# Editing an antibody against a PemK/MazF family toxin

The antibody covered a surface formed by the toxin's amino terminus, neighbouring strands and the loops around them. This target is a PemK/MazF family toxin from a type II toxin-antitoxin system of a Gemmatimonadales bacterium.

Target sequence: MSLDRGEIYLVSPPPGKDPKRSRALVVVSRQTLCDSKADKVICAPINSEADGRSTEVAVGVEDGLKHKSVVNCDQLVLVEKSRLNNYLGSLSSKKLAVLRDALRIALDVE

Starting antibody Fv: VH: EVQLVESGGGLVQPGGSLRLSCAASGFTLSDYFIHWVRQAPGKGLEWVGAIIAKFGYTNYADSVKGRFTISADTSKNTAYLQMNSLRAEDTAVYYCARPYSNRPGSGLAYWGQGTLVTVSS VL: DIQMTQSPSSLSASVGDRVTITCRASQVINKNLAWYQQKPGKAPKLLIYAASTLQSGVPSRFSGSGSGTDFTLTISSLQPEDFATYYCQQGFQGPYTFGQGTKVEIK

Folding the sequences together gives this model.
Amino acid sequence: MSLDRGEIYLVSPPPGKDPKRSRALVVVSRQTLCDSKADKVICAPINSEADGRSTEVAVGVEDGLKHKSVVNCDQLVLVEKSRLNNYLGSLSSKKLAVLRDALRIALDVE
Amino acid sequence: EVQLVESGGGLVQPGGSLRLSCAASGFTLSDYFIHWVRQAPGKGLEWVGAIIAKFGYTNYADSVKGRFTISADTSKNTAYLQMNSLRAEDTAVYYCARPYSNRPGSGLAYWGQGTLVTVSS
Amino acid sequence: DIQMTQSPSSLSASVGDRVTITCRASQVINKNLAWYQQKPGKAPKLLIYAASTLQSGVPSRFSGSGSGTDFTLTISSLQPEDFATYYCQQGFQGPYTFGQGTKVEIK
């Protein structure tokens, strides 16, 4: 199954954690890593509350979420591709551009 | 064998309410997105909404938001469409459907037979 | 919302003809497109998912192509049982909209 940058998934917590604490995560790794045989990709979590930071990307119902939320580019996580099964939606090209800028700021890169 | 069976359709007056059921067999309903799709007589398909009960996620079309509620009872392996404040334009055959998997691009592989809702004076 | 526009709205063809139906999305949806066949009085049947993957049990005369915004369903040699209405549906973001349908009539 294909995996694209900008896809949003519901991901269950790891074994041994509360199974009802699912998180919405957006895939932020470059497409060549998503397409590779590597077993993991980098994701950013989606939080219901915004802090107003430039490292946050606005998302909402149009992206497959219950309500207005933000992508938190300051809290990147490494996620096994095998856990990316419950697809909610995808970021538009416009929001992918905003995501690119937010990640650049979060990681202090050009 | 994966099966979905809708029930609960019928005649109802404008402003009334009706609850449709989608009974699932051959799989655990709460693990999959369950979609509701409707089709007015002689018209095309219209997506109504979806639920994935395991995670408590629902999503609705703007045309039904605030009037329709999708829920599930995992002990009965059944999803429900609660329709309130019904209008003539809600007259349609209502289908429930499930994708092959919850991954992107899978389409709706399994459909029920549909149940007719007629909203008329 | 992502609007899905099918073309043509209807067509007539003979048994054995090659039939092509197109679907255009109002924005990029990658390969998140499905095709359905619906016969009168029946539920829709999934033909193609992920733009080009043939659903199990669907005859090989059906094929899908495209990505981004422009997609095509092809029936390589039309059979009498292919008289139906065909719908595309995007699965890229909610609401998961359908095209308006294409009615295929056998001459």
């Amino acid at each position: 199954m294909s995996l694209d940058r900008g896809e949003i998934y519901l991901v269950s917590p790891p074994p041994g954690k509360d199974p009802k604490r699912s998180r919405a995560l957006v895939v932020v790794s470059r497409q060549t890593l998503c397409d590779s045989k590597a077993d993991k990709v980098i994701c950013a979590p989606i939080n219901s509350e915004a802090d107003g930071r430039s490292t946050e990307v606005a998302v909402g119902v149009e992206d497959g979420l219950k309500h207005k939320s933000v992508v938190n580019c300051d809290q990147l996580v490494l996620v096994e591709k095998s856990r990316l099964n419950n697809y909610l939606g995808s970021l538009s090209s416009k929001k992918l551009a905003v995501l690119r800028d937010a990640l650049r700021i979060a990681l202090d890169v050009e | 064998e994966v099966q979905l069976v809708e029930s609960g359709g019928g005649l109802v007056q404008p402003g009334g309410s009706l609850r449709l059921s989608c009974a699932a067999s051959g799989f655990t309903l709460s693990d999959y997105f369950i979609h509701w799709v409707r089709q007015a007589p002689g018209k095309g398909l219209e997506w109504v909404g979806a639920i994935i009960a395991k995670f408590g996620y629902t999503n609705y079309a703007d045309s039904v938001k605030g009037r329709f509620t999708i829920s599930a009872d995992t002990s009965k392996n059944t999803a429900y469409l609660q329709m309130n404040s019904l209008r003539a334009e809600d007259t349609a055959v209502y289908y429930c459907a499930r994708p092959y998997s919850n991954r992107p691009g899978s389409g709706l592989a399994y459909w029920g037979q549909g149940t007719l809702v007629t909203v008329s004076s | 919302d992502i609007q899905m526009t099918q073309s043509p709205s209807s067509l007539s063809a003979s048994v054995g003809d090659r039939v092509t139906i197109t679907c255009r999305a109002s924005q990029v949806i990658n390969k998140n497109l499905a095709w359905y066949q619906q016969k009168p009085g029946k539920a829709p049947k999934l033909l193609i998912y992920a733009a080009s993957t043939l659903q199990s049990g669907v005859p090989s005369r059906f094929s899908g192509s495209g990505s981004g915004t422009d997609f095509t369903l092809t029936i390589s040699s039309l059979q009498p049982e292919d008289f139906a209405t065909y719908y595309c549906q995007q699965g890229f973001q909610g609401p998961y909209t359908f095209g308006q349908g294409t009615k295929v009539e056998i001459k």

Residues are numbered sequentially along each chain, without an antibody numbering scheme. At the start, the second heavy-chain binding loop lay against target L10, K66 and L88, and the third reached target M1, S2 and L84 to Y87. The third light-chain loop met the stretch from target Y87 to L91.

Nothing was measured in a laboratory: the structures were predicted, and a computed interface score decided each outcome. Each step was compared with the template, the best design up to that point.

## Heavy-chain I52→M and S101→T

Heavy-chain I52 only grazed target N86, and heavy-chain S101 had no steady contact. The score was essentially unchanged, so the template stayed. Methionine still only grazed the target and threonine found no partner, which probably explains the indifference.

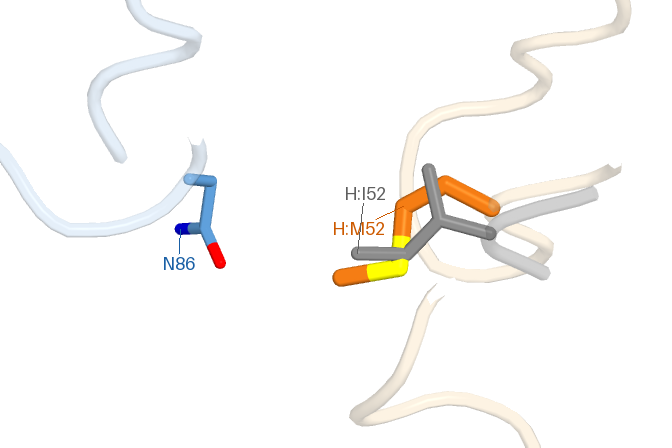
Heavy-chain I52→M beside target N86, with the old side chain gray, the new one orange and target residues blue. In every panel, a dashed line is a polar contact in that particular model; the text follows the consensus of the predictions, so the two can differ.

## Heavy-chain G56→D and light-chain F92→H

The glycine's backbone hydrogen-bonded to target K66, while the phenylalanine's bonded to target Y87 and S90, with packing against S90 and L91. The modelled interaction got stronger, and both edits entered the template.

The bonds to target K66 and Y87 persisted, but the other contacts disappeared, so contacts do not explain the gain. An acid near target K66 may have been favorable, although neither edit was tested alone.

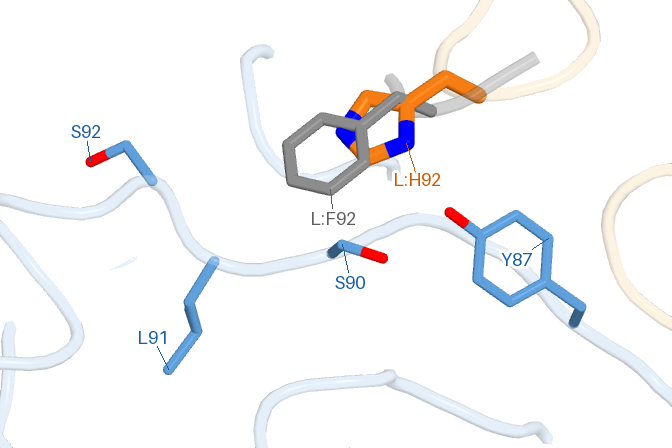
Light-chain F92→H with target Y87, S90, L91 and S92.

## Heavy-chain Y57→G and R103→K, light-chain G91→S

Heavy-chain Y57 bonded to the backbone of target G64 and rested on K66 and L88. Heavy-chain R103 lay against target M1 and N85 and bonded to the backbones of S2, L84 and N85. Light-chain G91 brushed target Y87.

The variant was far inferior by the score and was discarded. It could not be placed reliably on the target. Losing the tyrosine ring and arginine's branched hydrogen-bonding group are both plausible causes.

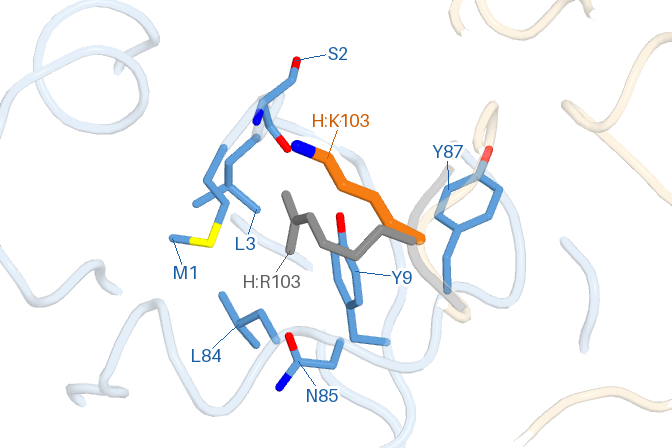
Heavy-chain R103→K, overlaid on the template's pose, near target M1, S2, L84 and N85.

## Heavy-chain P104→H and S106→H

The proline nestled against target Y9 and Y87, whereas the serine had no steady partner. The modelled interaction got weaker, and neither edit was kept.

Heavy-chain H104 bonded to target E7 and kept Y87 but left Y9, while heavy-chain H106 reached target M1. Heavy-chain R103 lost its bond to target S2, suggesting a disturbed loop.

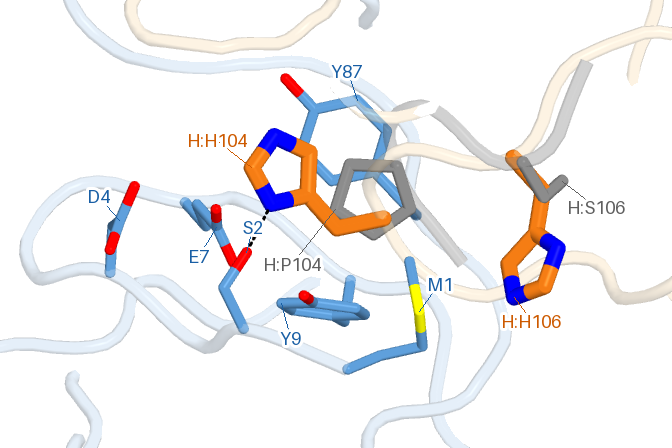
Heavy-chain P104→H and S106→H with target M1, E7, Y9 and Y87.

## Heavy-chain P104→Q

Glutamine alone replaced the proline lying against target Y9 and Y87. The result was inferior by the score and was set aside. Glutamine also traded target Y9 for E7, and heavy-chain R103 again released target S2. The new hydrogen bond apparently did not repay those losses.

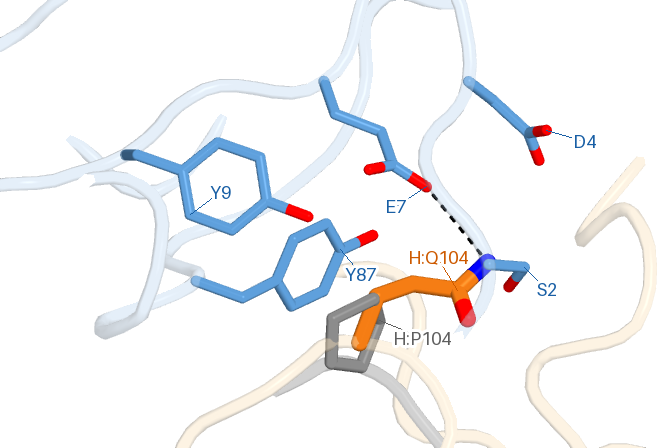
Heavy-chain P104→Q with target E7, Y9 and Y87.

## Heavy-chain P104→H

The same proline became histidine, with heavy-chain S106 untouched. The modelled interaction got much weaker, leaving the template in place.

Histidine again exchanged target Y9 for E7, and heavy-chain R103 now lost its bonds to both target S2 and L84. The comparison suggests that heavy-chain S106→H had softened the damage earlier.

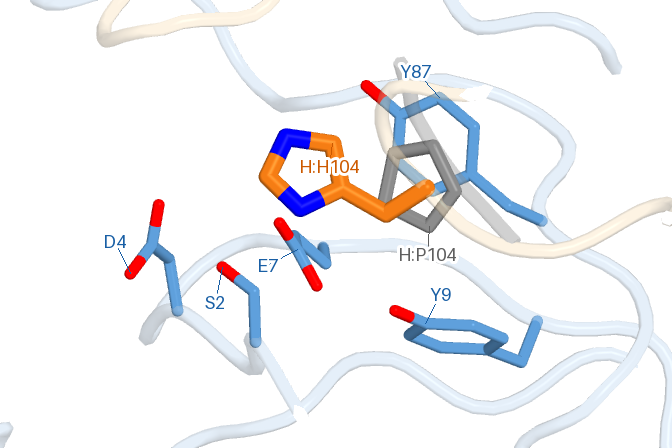
Heavy-chain P104→H with target E7, Y9 and Y87.

## Heavy-chain F55→I

The phenylalanine covered target L10, S22 and N86. Isoleucine proved far inferior by the score and was dropped. It no longer reached target S22, and heavy-chain Y57, N102 and R103 all lost contacts. Branching close to the backbone may have shifted how the loops sat.

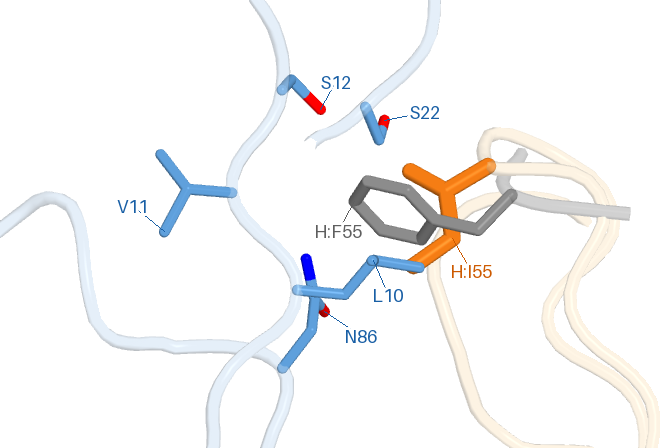
Heavy-chain F55→I with target L10, S22 and N86.

## Light-chain H92→V

The histidine bonded through its backbone to target Y87. With valine the modelled interaction got weaker, so histidine stayed. The backbone bond survived, and the contacts leave this loss unexplained.

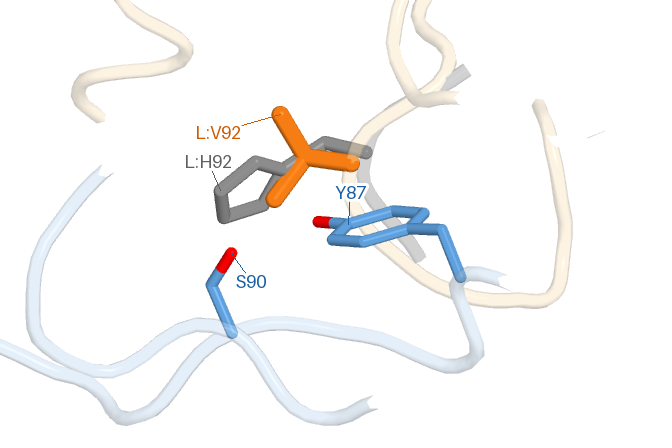
Light-chain H92→V with target Y87 and S90.

## Heavy-chain R103→H

The arginine linked target M1 and S2 with L84 and N85. Its replacement was far inferior by the score and was not kept. Histidine still lay against target M1 and N85 but made none of the bonds to the target backbone, probably because it lacked arginine's reach and array of donors.

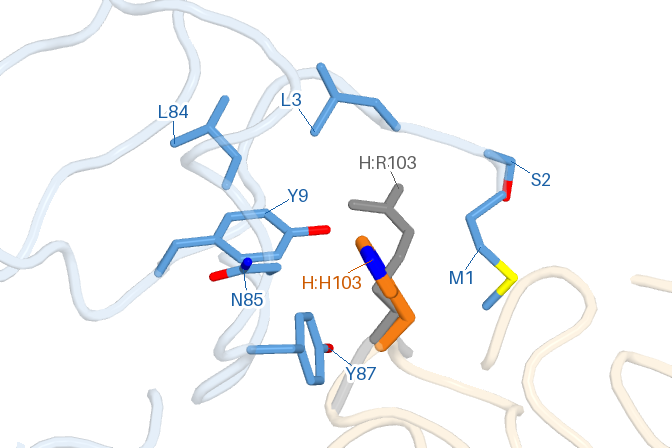
Heavy-chain R103→H with target M1, S2, L84 and N85.

## Heavy-chain R103→W and light-chain Q93→R

This step changed the same arginine along with a glutamine that bonded to the backbone of target E62. The modelled interaction got much weaker, and the template stood. No dependable binding arrangement emerged. Tryptophan probably could not reproduce arginine's bonds, though the light-chain edit may have contributed.

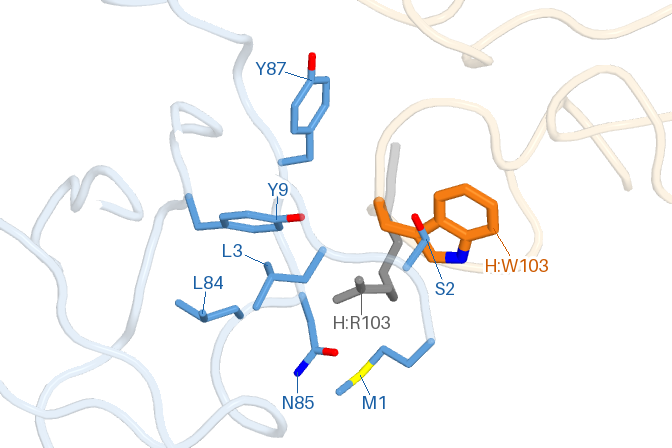
Heavy-chain R103→W, overlaid on the template's pose, near target M1, S2, L84 and N85.

## Heavy-chain G105→K, light-chain Q93→F and P95→R

Of the old residues, only the glutamine had a steady contact, its bond to target E62. The variant was superior by the score and became the template.

Heavy-chain K105 hydrogen-bonded to target S2 and formed a salt bridge with D4. Light-chain F93 lay against target S90 and S92 and paired backbones with G64. Light-chain R95 met target V61, and light-chain H92 gained backbone bonds to target S90. Charge pairing and added packing could both have helped, but their shares cannot be separated.

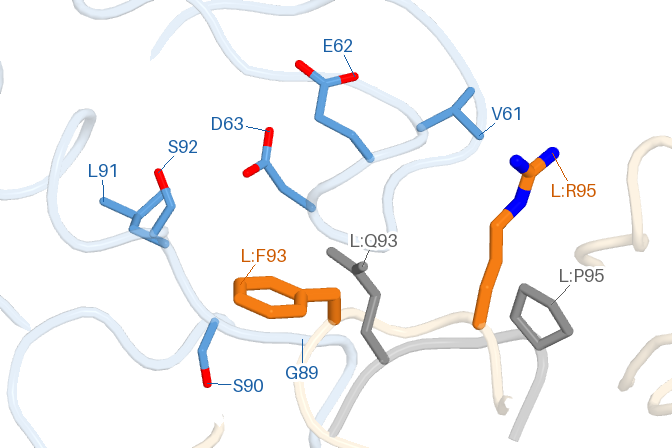
Light-chain Q93→F and P95→R with target V61, E62, S90 and S92.

## Heavy-chain P104→H beside K105

The proline still rested on target Y9 and Y87, but now had lysine as its neighbour. This time the modelled interaction got stronger, and histidine joined the template.

Heavy-chain H104 settled against target M1, while heavy-chain K105 moved its salt bridge from target D4 to E7 and gained a bond to the S2 backbone. Removing the rigid proline probably let the lysine find a better position. An edit's value can thus reverse when its neighbours change.

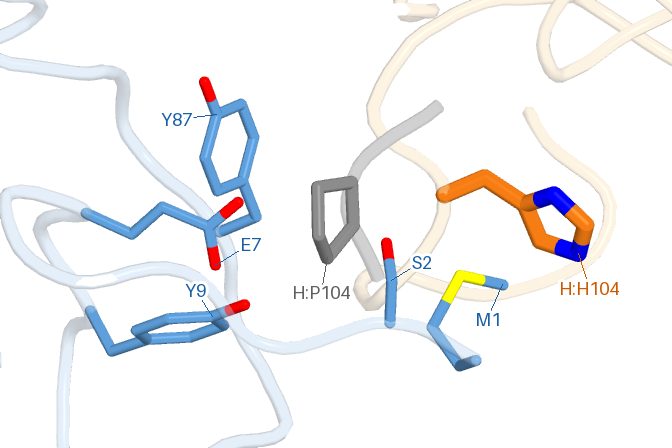
Heavy-chain P104→H with target M1, S2, E7, Y9 and Y87.

## Heavy-chain F33→W and F55→A

Heavy-chain F33 touched target Y87 and L88, and heavy-chain F55 covered target L10, S22 and N86. The score stayed about level, and the template was retained.

Alanine kept only target L10. Tryptophan still touched target L88 and bonded to the Y87 backbone, while heavy-chain I52 and Y57 packed against target N86 and L10, respectively. These gains may have offset the missing ring.

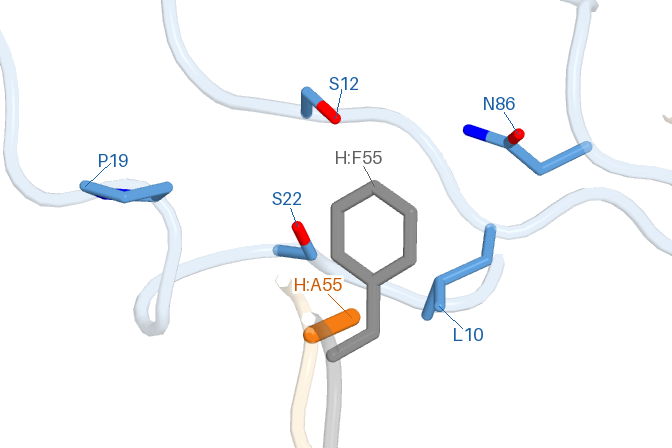
Heavy-chain F55→A with target L10, S22 and N86.

## Heavy-chain N59→P and N102→Y, light-chain R95→Y

Heavy-chain N59 skimmed target V61, G64 and L65. Heavy-chain N102 bonded to target N86 and the Y87 backbone, and light-chain R95 touched target V61.

The combination was far inferior by the score and was discarded. Its position on the target was uncertain. Proline may have strained the backbone, or tyrosine may have crowded target N86.

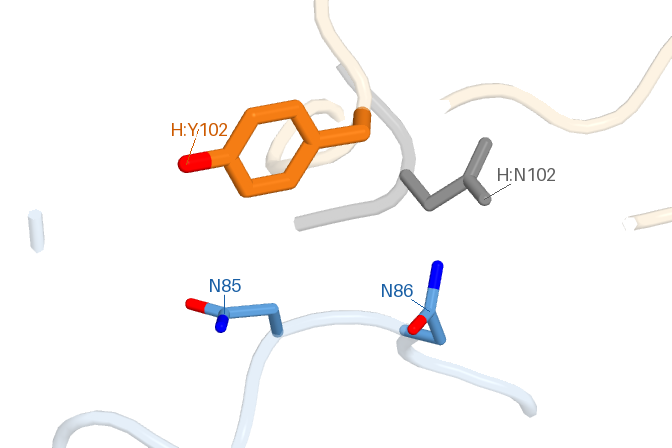
Heavy-chain N102→Y with target N85 and N86.

## Light-chain H92→S

By now the histidine rested on target S90 and bonded through its backbone to Y87 and S90. Serine made the modelled interaction weaker and was not adopted. It only brushed target Y87 and G89. Light-chain N32 gained a bond to target Y87, but light-chain N30 lost target D4. The larger side chain had probably helped position the loop.

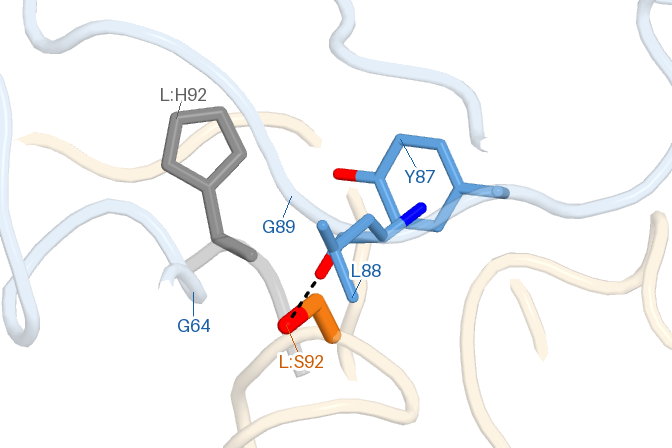
Light-chain H92→S, with the template overlaid on the new pose, near target Y87, L88 and G89.

## Heavy-chain N102→T and H104→V

The asparagine bonded to target N86 and Y87, and the histidine touched target M1. The pair was inferior by the score and was dropped. Threonine only grazed target N85 and N86, and valine had no steady contact, so either loss could have been responsible.

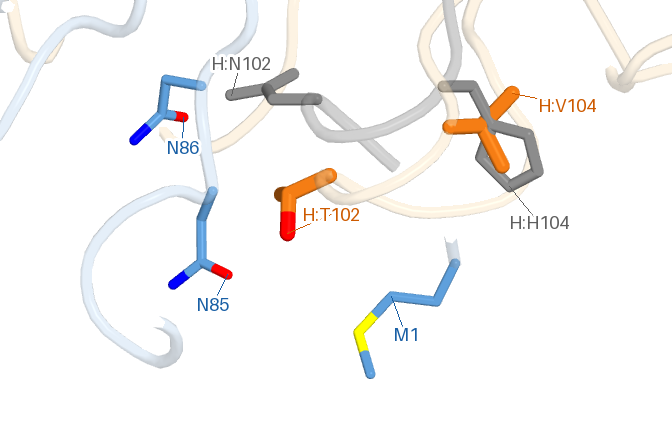
Heavy-chain N102→T and H104→V with target M1, N85 and N86.

## Light-chain F93→Y

The phenylalanine lay on target S90 and S92 and paired backbones with G64. The modelled interaction held steady, and the template kept phenylalanine. Tyrosine made the same contacts, suggesting that its hydroxyl added little.

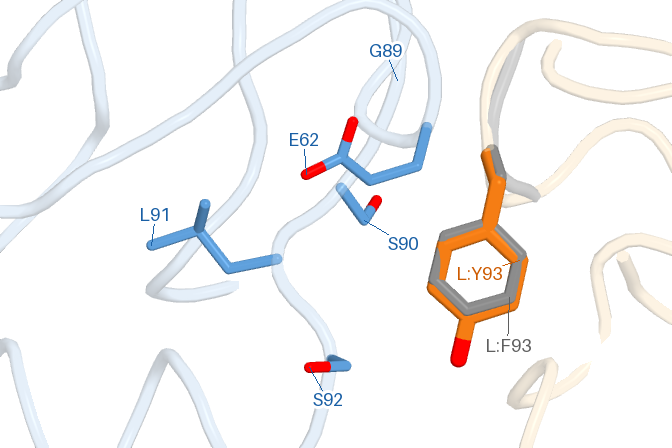
Light-chain F93→Y with target E62, S90 and S92.

## Heavy-chain Y57→N, light-chain F93→L and R95→F

Heavy-chain Y57 engaged target G64 and L88, light-chain F93 met target G64, S90 and S92, and light-chain R95 touched target V61. The modelled interaction got much weaker, and the edits were rejected.

Asparagine touched target L10 instead, leucine made only glancing contacts, and the new phenylalanine had no steady partner. Loosening the hold on both the target's V61 to G64 region and its L88 to S90 strand was a likely cause.

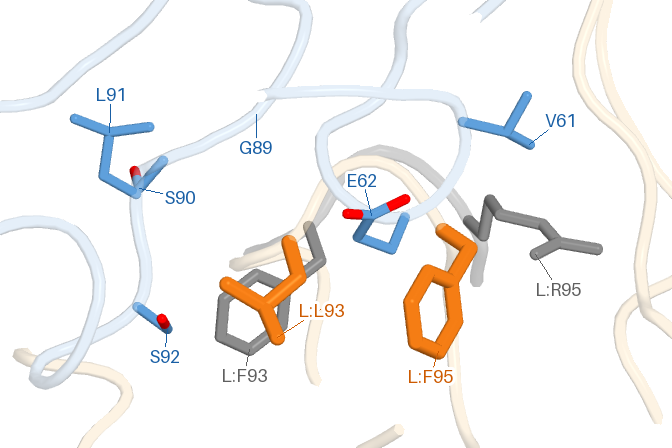
Light-chain F93→L and R95→F with target V61, E62, S90 and S92.

## The resulting design and the target's preferences

The best design carried heavy-chain G56→D, P104→H and G105→K with light-chain F92→H, Q93→F and P95→R. It was far superior to the start by the score, and its interface was predicted with confidence.

Final antibody Fv: VH: EVQLVESGGGLVQPGGSLRLSCAASGFTLSDYFIHWVRQAPGKGLEWVGAIIAKFDYTNYADSVKGRFTISADTSKNTAYLQMNSLRAEDTAVYYCARPYSNRHKSGLAYWGQGTLVTVSS VL: DIQMTQSPSSLSASVGDRVTITCRASQVINKNLAWYQQKPGKAPKLLIYAASTLQSGVPSRFSGSGSGTDFTLTISSLQPEDFATYYCQQGHFGRYTFGQGTKVEIK

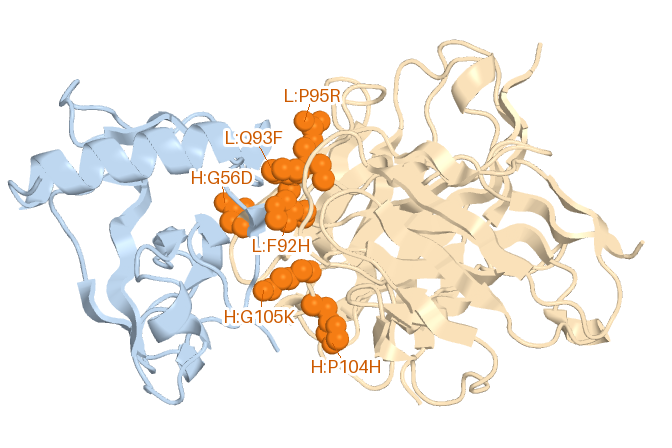
The final complex, with the target pale blue, the antibody pale orange and side chains changed from the start as orange spheres.

The predictions favored a binder that hydrogen-bonds along target N85 to S90, using asparagine at heavy-chain 102, arginine at heavy-chain 103 and histidine at light-chain 92. Aromatic rings at heavy-chain 33, 55 and 57 and light-chain 93 supplied the surrounding packing, and light-chain R95 reached target V61. Complementary charges completed the final model, heavy-chain D56 with target K66 and heavy-chain K105 with target E7, although neither edit was isolated.

The predictions disfavored replacing heavy-chain R103, placing isoleucine at heavy-chain 55, or using valine or serine at light-chain 92. Combinations that removed heavy-chain Y57 or N102 also fared poorly. At heavy-chain 104 they favored proline in the earlier template, and histidine only in the one carrying the neighbouring lysine.